# Substitutions in a minibinder against an EF-hand domain-containing protein

The starting design is a helical minibinder of 84 residues, directed at an EF-hand domain-containing protein from Chloroflexota. How it sits on this target is uncertain, as the prediction gives it no reliable placement.

Starting design: MLRELFEEFQRILREFEELLRRSRESGGPSDRDELLRLFRKMRRVYRKFQRSWDGDDDEDLADEFNNAMDRAMDLFGDYLARNQ

Target, possibly one domain of the full protein: MRNKQDFLELNVVPEGREAWLSYEDYRALERLFEAVDVPGSGKLDLTYLALYDFLVRVAGLTLPRDKAAIHFNAFTLLRRGYKIEEITEREYRELLRLMDGLEQPHKTDLELHDTGRHRDLYNYLTKTMGLPVQAGRGPAWYRAQALIEKHPQQ

The two are predicted to dock like this:
Amino acid sequence: MRNKQDFLELNVVPEGREAWLSYEDYRALERLFEAVDVPGSGKLDLTYLALYDFLVRVAGLTLPRDKAAIHFNAFTLLRRGYKIEEITEREYRELLRLMDGLEQPHKTDLELHDTGRHRDLYNYLTKTMGLPVQAGRGPAWYRAQALIEKHPQQ
Amino acid sequence: MLRELFEEFQRILREFEELLRRSRESGGPSDRDELLRLFRKMRRVYRKFQRSWDGDDDEDLADEFNNAMDRAMDLFGDYLARNQ
């Protein structure tokens, strides 16, 4: 069984006014969505109302208070994923080069030496690309990996 | 096992499509609940696929599955938009 790995999404900001979620909010949505699979009557229950509240207040959606609409919109957001910044083809190729053979750290690993390959990756993300990334090889590695995974392929 | 999951999904999708066709003529609250039930079943099968797929094998099947899920979502979204 393979689940999407937990990522550190430090300094990732949802773009625009679309209902794109941060990673933290995406995980919250997942938990709320799993809770609504309770067999029962056709009435709204507290789990659906909690999910509705999340969709309106956190995700910024407008929808009727109705099980089908709530379920549909929640699943739509889960399939959309969480916000990833688009990068240029040049940036993509350079991230691939920087990441080639680089040891994968733990996602919460905040160690970052003044030199070395993890420092080079961090500097590229923050200084060349101008992205707000928490200092640490974990945040840098996982930020870069997320950017690479979302890049359109020719 | 992945092919079996896809076949199960397609079976449910056909049932979902049939109910949608009937609902256009006489839809009511019970149709909405049954459509939701079928959609939840499709979602559960789709998530079993997601958890089972290792990312390297059966890329064409994975594409077909994702396209089928997209179709189900388009159909349900259209229904919900028309049947407030």
């Amino acid at each position: 069984m393979r689940n999407k790995q937990d990522f550190l999404e430090l300094n990732v900001v949802p773009e625009g006014r679309e209902a794109w979620l941060s990673y933290e909010d995406y995980r919250a949505l997942e938990r709320l969505f799993e809770a609504v699979d309770v067999p029962g009557s056709g009435k709204l229950d507290l789990t659906y109302l909690a999910l509705y509240d999340f969709l309106v207040r956190v995700a910024g959606l407008t929808l009727p208070r109705d099980k089908a609409a709530i379920h549909f919109n929640a699943f739509t957001l889960l399939r959309r994923g969480y916000k990833i910044e688009e990068i240029t083809e040049r940036e993509y190729r350079e991230l691939l080069r920087l990441m080639d053979g680089l040891e994968q750290p733990h996602k919460t690993d905040l160690e970052l030496h003044d030199t070395g390959r993890h420092r080079d990756l961090y500097n590229y993300l923050t200084k060349t690309m101008g992205l707000p990334v928490q200092a640490g090889r974990g945040p840098a590695w996982y930020r870069a990996q997320a950017l690479i995974e979302k890049h359109p392929q020719q | 096992m992945l092919r079996e999951l896809f076949e199960e999904f397609q079976r449910i999708l056909r049932e979902f499509e049939e109910l949608l066709r009937r609902s256009r003529e006489s839809g009511g609250p019970s149709d909405r609940d049954e459509l939701l039930r079928l959609f939840r079943k499709m979602r559960r099968v789709y998530r079993k696929f997601q958890r089972s797929w290792d990312g390297d094998d059966d890329e064409d099947l994975a594409d077909e599955f994702n396209n089928a899920m997209d179709r189900a979502m388009d159909l349900f979204g259209d229904y919900l938009a028309r049947n407030q």

All structures here are computational predictions, and all outcomes are calculated at their interfaces rather than measured. Each mutant carries one substitution in the binder and is compared with the template, the best design up to that point.

## 1. p.Arg51His

The substitution p.Arg51His, in helix 2, is predicted to be neutral, and the starting design remains the template. A long cationic side chain gives way to a shorter, mostly uncharged ring, but neither design is placed well enough to assign contacts.

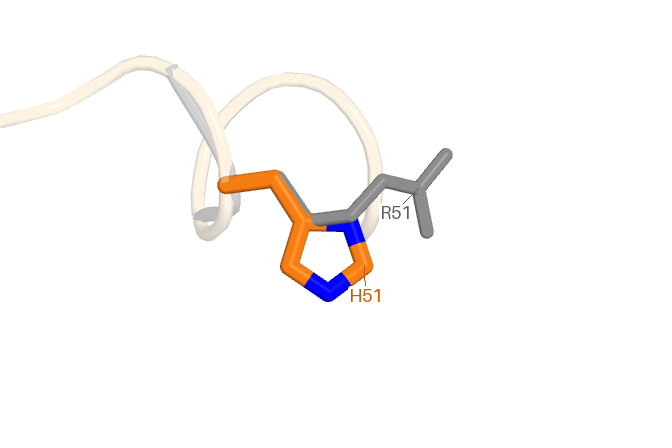
The p.Arg51His site, with the old binder overlaid on the new pose, the old side chain gray and the new one orange; target residues, blue in other close-ups, are too distant to draw. Only one of the repeated predictions is pictured each time, with dashes for its possible hydrogen bonds; only those that persist from model to model count as bonds in the text.

## 2. p.Met69Glu

In helix 3, p.Met69Glu is disfavored by the calculation and is not kept. It puts a carboxylate in place of a flexible hydrophobic side chain. With both poses uncertain, the loss cannot be traced to a particular contact.

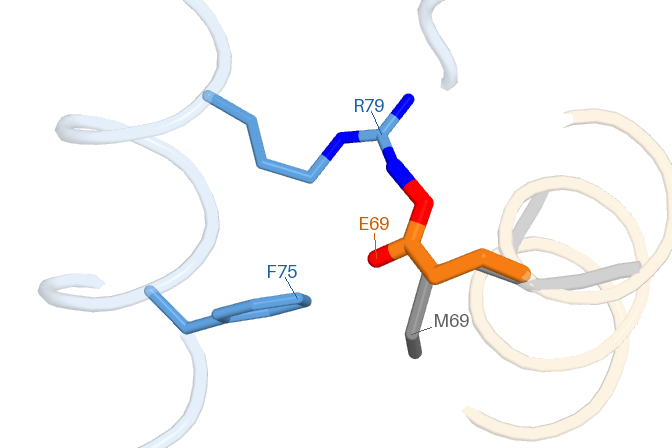
The p.Met69Glu site with target Phe75 and Arg79, the old binder overlaid on the new pose.

## 3. p.Asp70Ile

The p.Asp70Ile substitution is predicted to destabilize the complex and is discarded. Helix 3 trades a negative charge for a branched hydrocarbon, and the binder's position remains too uncertain to explain the result.

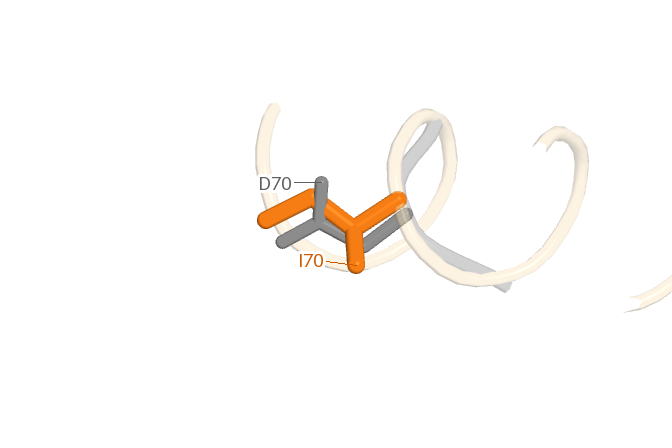
The p.Asp70Ile site, the old binder overlaid on the new pose, with no target residue near enough to draw.

## 4. p.Phe39Arg

In helix 2, p.Phe39Arg is predicted to be deleterious, so the template keeps Phe39. Exchanging an aromatic ring for a charged group may remove useful nonpolar surface, although neither design has a dependable pose to confirm this.

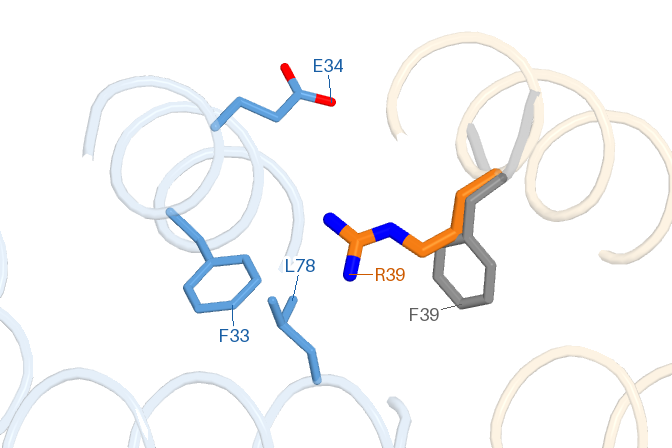
The p.Phe39Arg site with target Phe33, Glu34 and Leu78, the old binder overlaid on the new pose.

## 5. p.Arg44Tyr

The calculation is indifferent to p.Arg44Tyr, and the template stands. A phenol ring in place of this positive charge on helix 2 leaves the binder's placement unresolved.

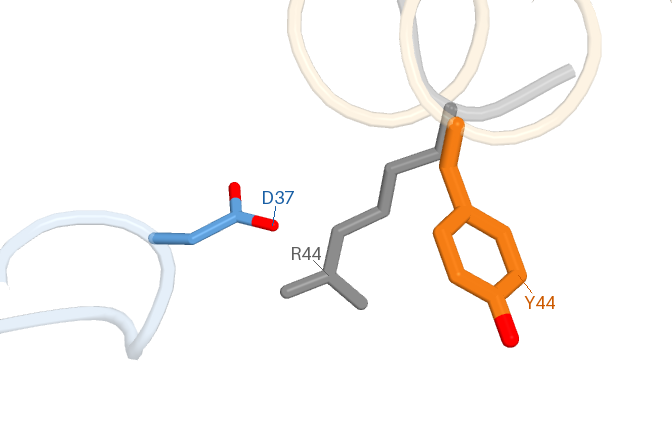
The p.Arg44Tyr site with target Asp37.

## 6. p.Met73Phe

The p.Met73Phe mutant is disfavored by the calculation and is set aside. Phenylalanine keeps this helix 3 position hydrophobic while making it bulkier and more rigid. No trustworthy contacts are available to show whether that matters.

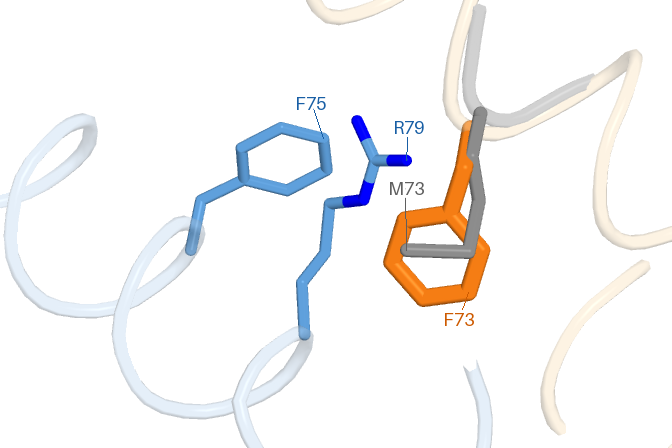
The p.Met73Phe site with target Phe75 and Arg79, the old binder overlaid on the new pose.

## 7. p.Met73Thr

At the same position, p.Met73Thr is predicted to destabilize the complex, and Met73 stays. Threonine is short, β-branched and less suited to helices. Together with the phenylalanine mutant, this may suggest a preference for a long, flexible side chain, though the poses remain uncertain.

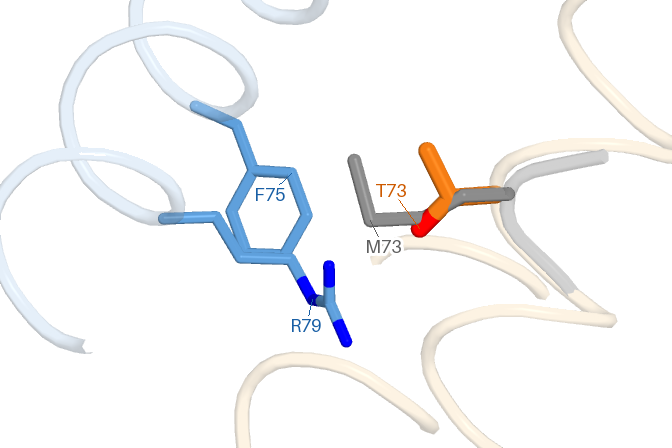
The p.Met73Thr site with target Phe75 and Arg79, the old binder overlaid on the new pose.

## 8. p.Asp54Ser

In the loop between helices 2 and 3, p.Asp54Ser is predicted to stabilize the complex greatly, and this mutant becomes the template. The binder now adopts a defined pose, yet its Ser54 makes no consistent contact with the target, so direct contacts do not explain the gain. One possibility is that removing a charge from this acidic stretch lets the loop take a more suitable conformation.

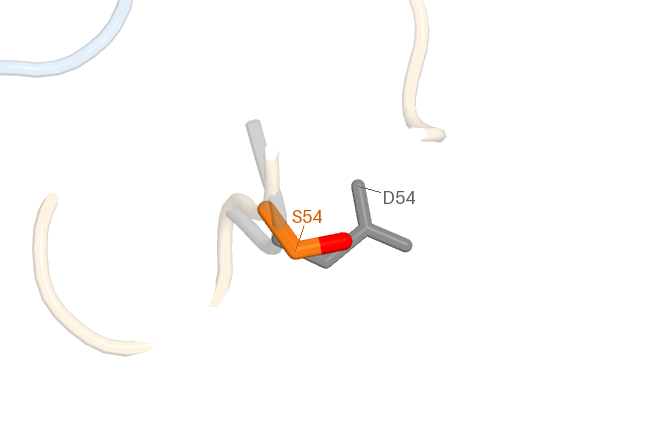
The p.Asp54Ser site, the old binder overlaid on the new pose, with no target residue near enough to draw.

## 9. p.Met73Gln

On the Ser54 template, p.Met73Gln is predicted to be neutral and is not adopted. Binder Met73 lies against target Phe72, Phe75 and Thr76. Glutamine keeps the contact with Phe75, loses Phe72, rests against target Arg79, and hydrogen bonds to both Thr76 and Arg79. The site borders aromatic and polar groups, so a flexible amide of similar length can plausibly make up for lost packing with hydrogen bonds.

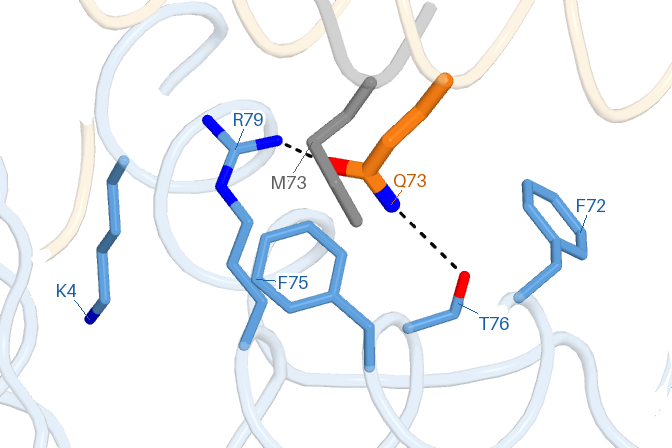
The p.Met73Gln site with target Lys4, Phe72, Phe75, Thr76 and Arg79.

## 10. p.Asn66Leu

The helix 3 substitution p.Asn66Leu is predicted to be strongly deleterious and is rejected. In the template, binder Asn66 hydrogen bonds to the backbone of Ala135, in a target loop. Leucine is similar in size but its side chain cannot form that bond, and the mutant loses its defined pose. The amide therefore appears to help hold helix 3 in register.

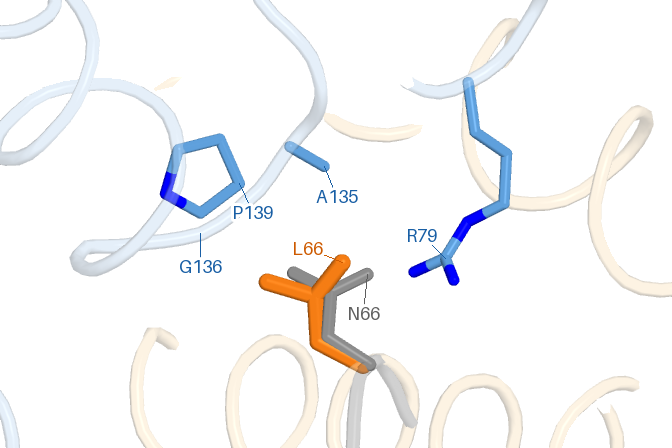
The p.Asn66Leu site with target Arg79, Ala135, Gly136 and Pro139, the mutant overlaid on the earlier pose.

## 11. p.Glu59Phe

Near the start of helix 3, p.Glu59Phe is favored by the calculation and joins Ser54 in the template. Binder Glu59 lies against target Arg119 and Arg137, forming salt bridges with both and a hydrogen bond to the Arg119 backbone. Phenylalanine gives up these polar interactions but still packs against both arginines, and it also reaches target His118, Tyr122 and Gly136.

Despite its positive charges, this site seems better served by a broad ring, which can rest on aromatic neighbors and on arginine side chains alike. Other changes may contribute: binder Arg32 gains packing with target Asp66, binder Tyr46 a hydrogen bond to target Gln134, and binder Asp56 a salt bridge with target Lys127.

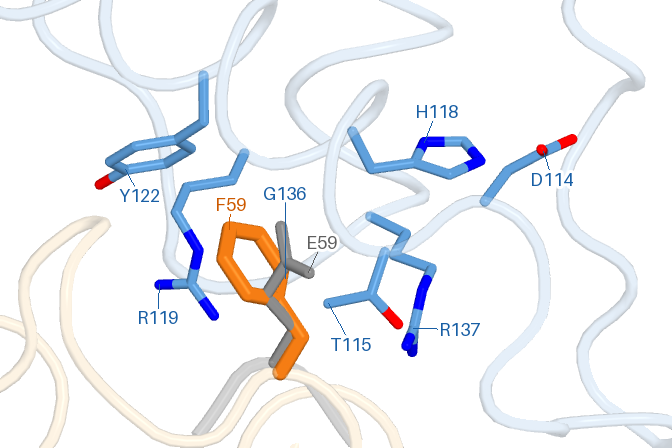
The p.Glu59Phe site with target residues including His118, Arg119, Tyr122, Gly136 and Arg137.

## 12. p.Trp53Phe

The loop substitution p.Trp53Phe leaves predicted stability essentially unchanged, and Trp53 is retained. Either ring sits against target Tyr122 and Ala135, suggesting that the smaller aromatic is sufficient. Elsewhere, binder Phe76 gains contact with target Ala68, while binder Phe59 loses target His118.

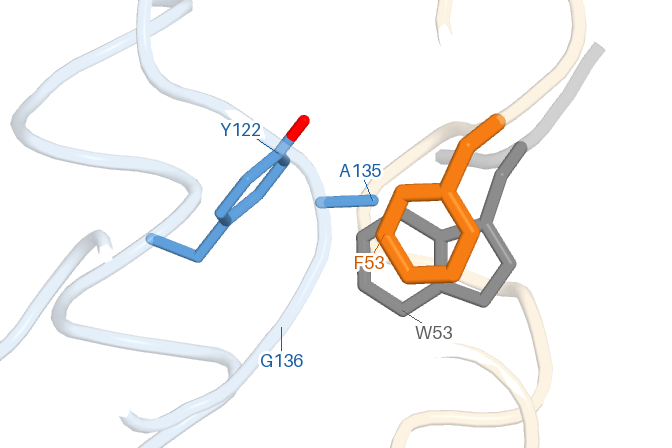
The p.Trp53Phe site with target Tyr122, Ala135 and Gly136.

## 13. p.Arg51Lys

The p.Arg51Lys mutant is neither favored nor disfavored by the calculation, so the template stands. Neither side chain engages the target persistently, which fits the tolerance of histidine seen earlier. Binder Met73 gains packing with target Arg79, to no evident advantage.

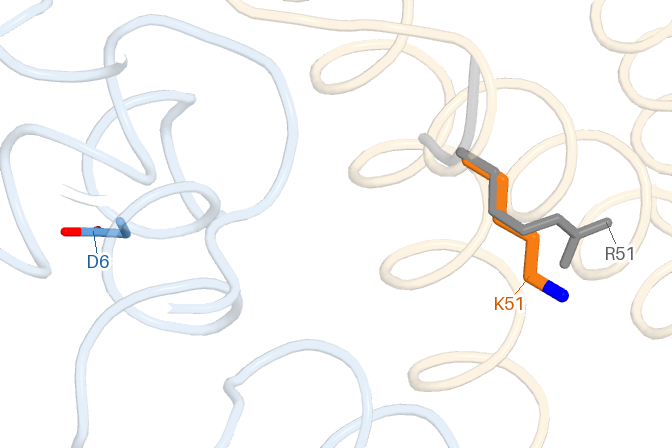
The p.Arg51Lys site with target Asp6.

## 14. p.Asn67Tyr

In helix 3, p.Asn67Tyr is predicted to be neutral and is not carried forward. Binder Asn67 hydrogen bonds to the backbone of target Lys107, whereas tyrosine leans on target Lys4. The new contact may offset the old, or this hydrogen bond may simply matter less than that of the binder's neighboring Asn66.

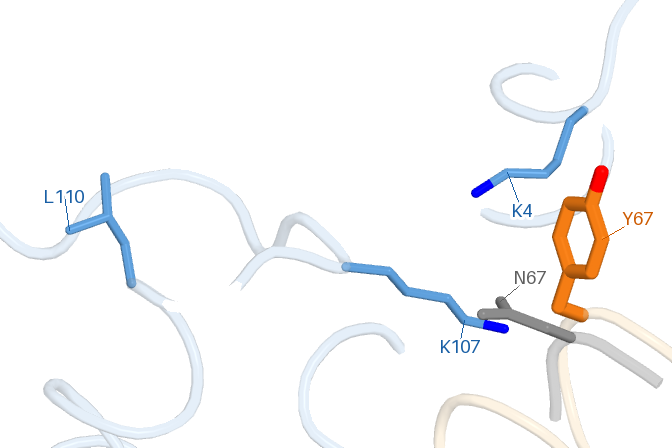
The p.Asn67Tyr site with target Lys4, Lys107 and Leu110.

## 15. p.Met69Pro

The p.Met69Pro substitution is predicted to destabilize the complex severely and is discarded. Binder Met69 rests against target Phe75 and Arg79, while the mutant can no longer be placed reliably. Proline lacks a backbone amide hydrogen and probably distorts helix 3. Since glutamate is also disfavored here, the loss of methionine's nonpolar packing may add to the cost.

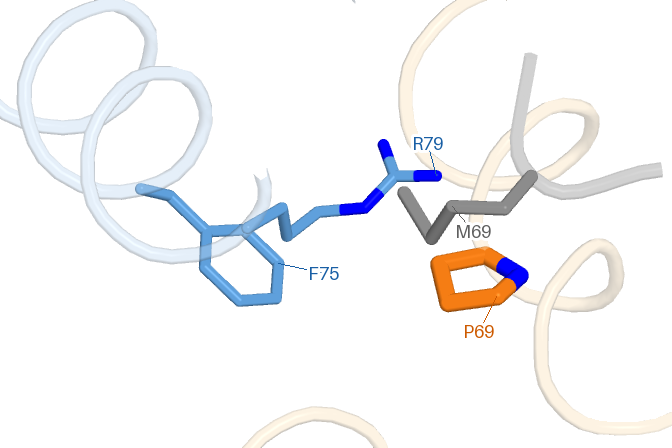
The p.Met69Pro site with target Phe75 and Arg79.

## 16. p.Arg32Glu

The charge reversal p.Arg32Glu, in helix 2, is predicted to have little net effect, and Arg32 stays. The arginine packs against target Asp66 and forms a salt bridge with it. Glutamate instead contacts target Ser41, hydrogen bonding to its side chain and backbone.

The pose shifts as well. Binder Leu36 leaves target Lys67, Ala68 and His71 for target Val38 and Gly40, and binder Phe39 also meets Val38. This end of helix 2 apparently has alternative positions of comparable value.

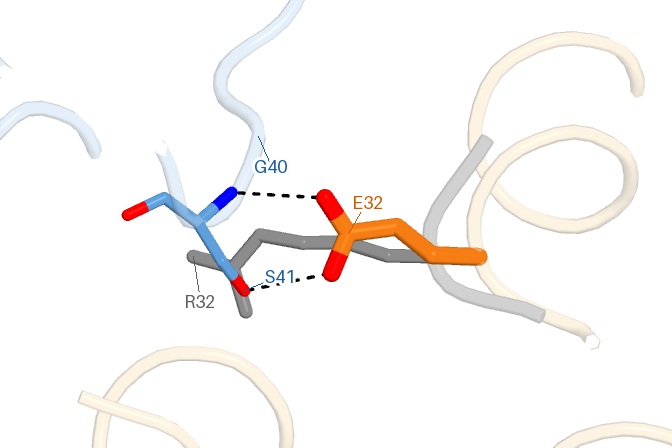
The p.Arg32Glu site with target Gly40 and Ser41, the old binder overlaid on the new pose.

## 17. p.Arg43Val

In helix 2, p.Arg43Val is predicted to be highly beneficial and enters the template alongside Ser54 and Phe59. Binder Arg43 lies against target Phe33 and Phe75 and forms a salt bridge with target Asp37. Valine keeps the aromatic contacts without the salt bridge. Nearby, binder Arg44 gains packing with target Asp37, and binder Arg47 with target Phe33 and Phe75. Packing is lost between binder Arg32 and target Asp66, and between binder Phe39 and target Phe75.

A compact hydrophobic side chain probably suits this aromatic patch better than a long charged one, and may leave room for its neighbors to settle against the target.

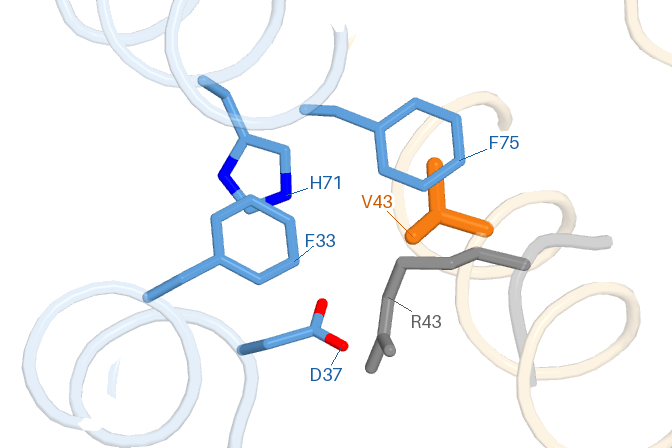
The p.Arg43Val site with target Phe33, Asp37, His71 and Phe75.

## 18. p.Phe39Val

The calculation treats p.Phe39Val as neutral, and the template is unchanged. Binder Phe39 sits against target His71 and Phe72, whereas valine only grazes His71. The mutant also loses the packing of binder Arg44 with target Asp37 and of binder Met73 with target Thr76, along with the hydrogen bond from binder Tyr46 to target Arg79. The contacts do not explain why these losses cost so little. Nonpolar character may matter more than size here, although the disfavored arginine belongs to an earlier template.

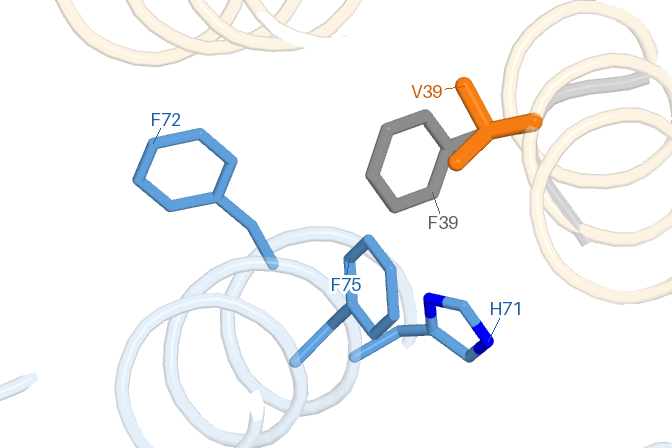
The p.Phe39Val site with target His71, Phe72 and Phe75.

## 19. p.Tyr46Glu

In helix 2, p.Tyr46Glu is predicted neither to stabilize nor to destabilize the complex appreciably, and it is not kept. Binder Tyr46 packs against target Phe75 and hydrogen bonds to target Arg79, while glutamate only brushes these residues and target Gln134. Binder Phe39 regains target Phe75, but binder Arg44 loses its packing with target Asp37, as does binder Arg47 with target Phe33 and Phe75. The thinner contacts do not account for the neutral outcome.

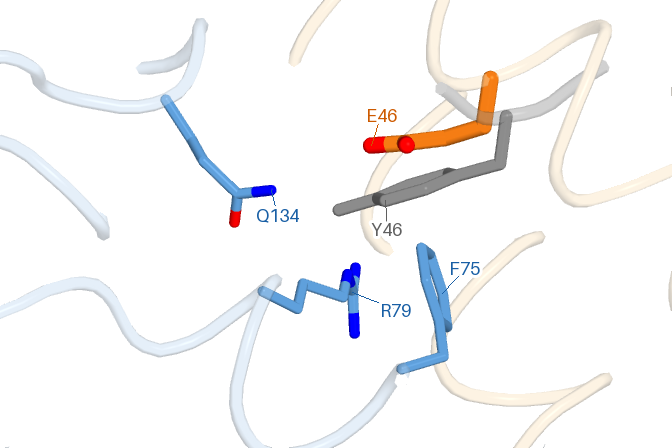
The p.Tyr46Glu site with target Phe75, Arg79 and Gln134.

## The final design

The best design combines p.Arg43Val, p.Asp54Ser and p.Glu59Phe. The calculation favors it far above the starting design and predicts its interface with confidence.

Final sequence: MLRELFEEFQRILREFEELLRRSRESGGPSDRDELLRLFRKMVRVYRKFQRSWSGDDDFDLADEFNNAMDRAMDLFGDYLARNQ

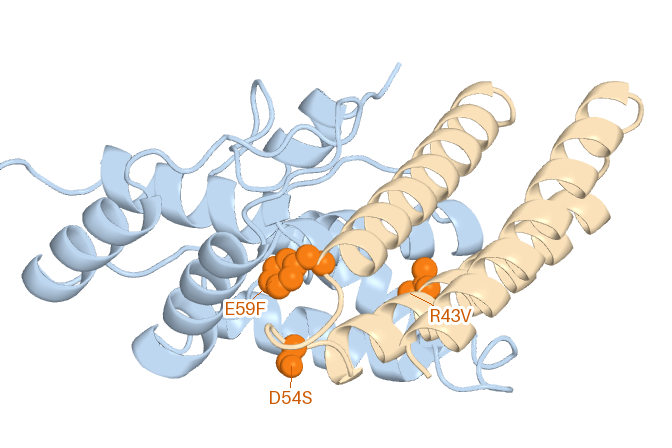
The whole final complex, with the target pale blue, the binder pale orange and the side chains that differ from the start as orange spheres.

## What the target wants from a binder

The predictions favor a pair of helices covering the target's aromatic surface at Phe33, His71, Phe72 and Phe75. In the binder, helix 2 supplies Leu36, Phe39, Val43, Tyr46 and Arg47, and helix 3 supplies Met69, Met73, Phe76 and Leu80. Around this core, binder Arg32, Arg44 and Arg47 pair with target Asp66, Asp37 and Glu34, respectively, while binder aspartates meet target Arg79, Lys127 and Arg137.

The clearest predicted preferences in the binder are a compact hydrophobic residue at 43, an aromatic ring at 59, serine rather than aspartate at loop position 54, and an amide at 66 that can reach the backbone of target Ala135. At 43 and 59, nonpolar packing is favored even at the cost of salt bridges. Methionine suits position 69, and 73 appears to want a long, flexible side chain such as methionine or glutamine. Positions 32, 44, 46, 51, 53 and 67 tolerate the substitutions tried, and 39 accepts valine.

The predictions argue most strongly against leucine at binder position 66 and proline at 69. They also disfavor arginine at 39, glutamate at 69, isoleucine at 70, and phenylalanine or threonine at 73, although these comparisons rest on designs whose placement is uncertain.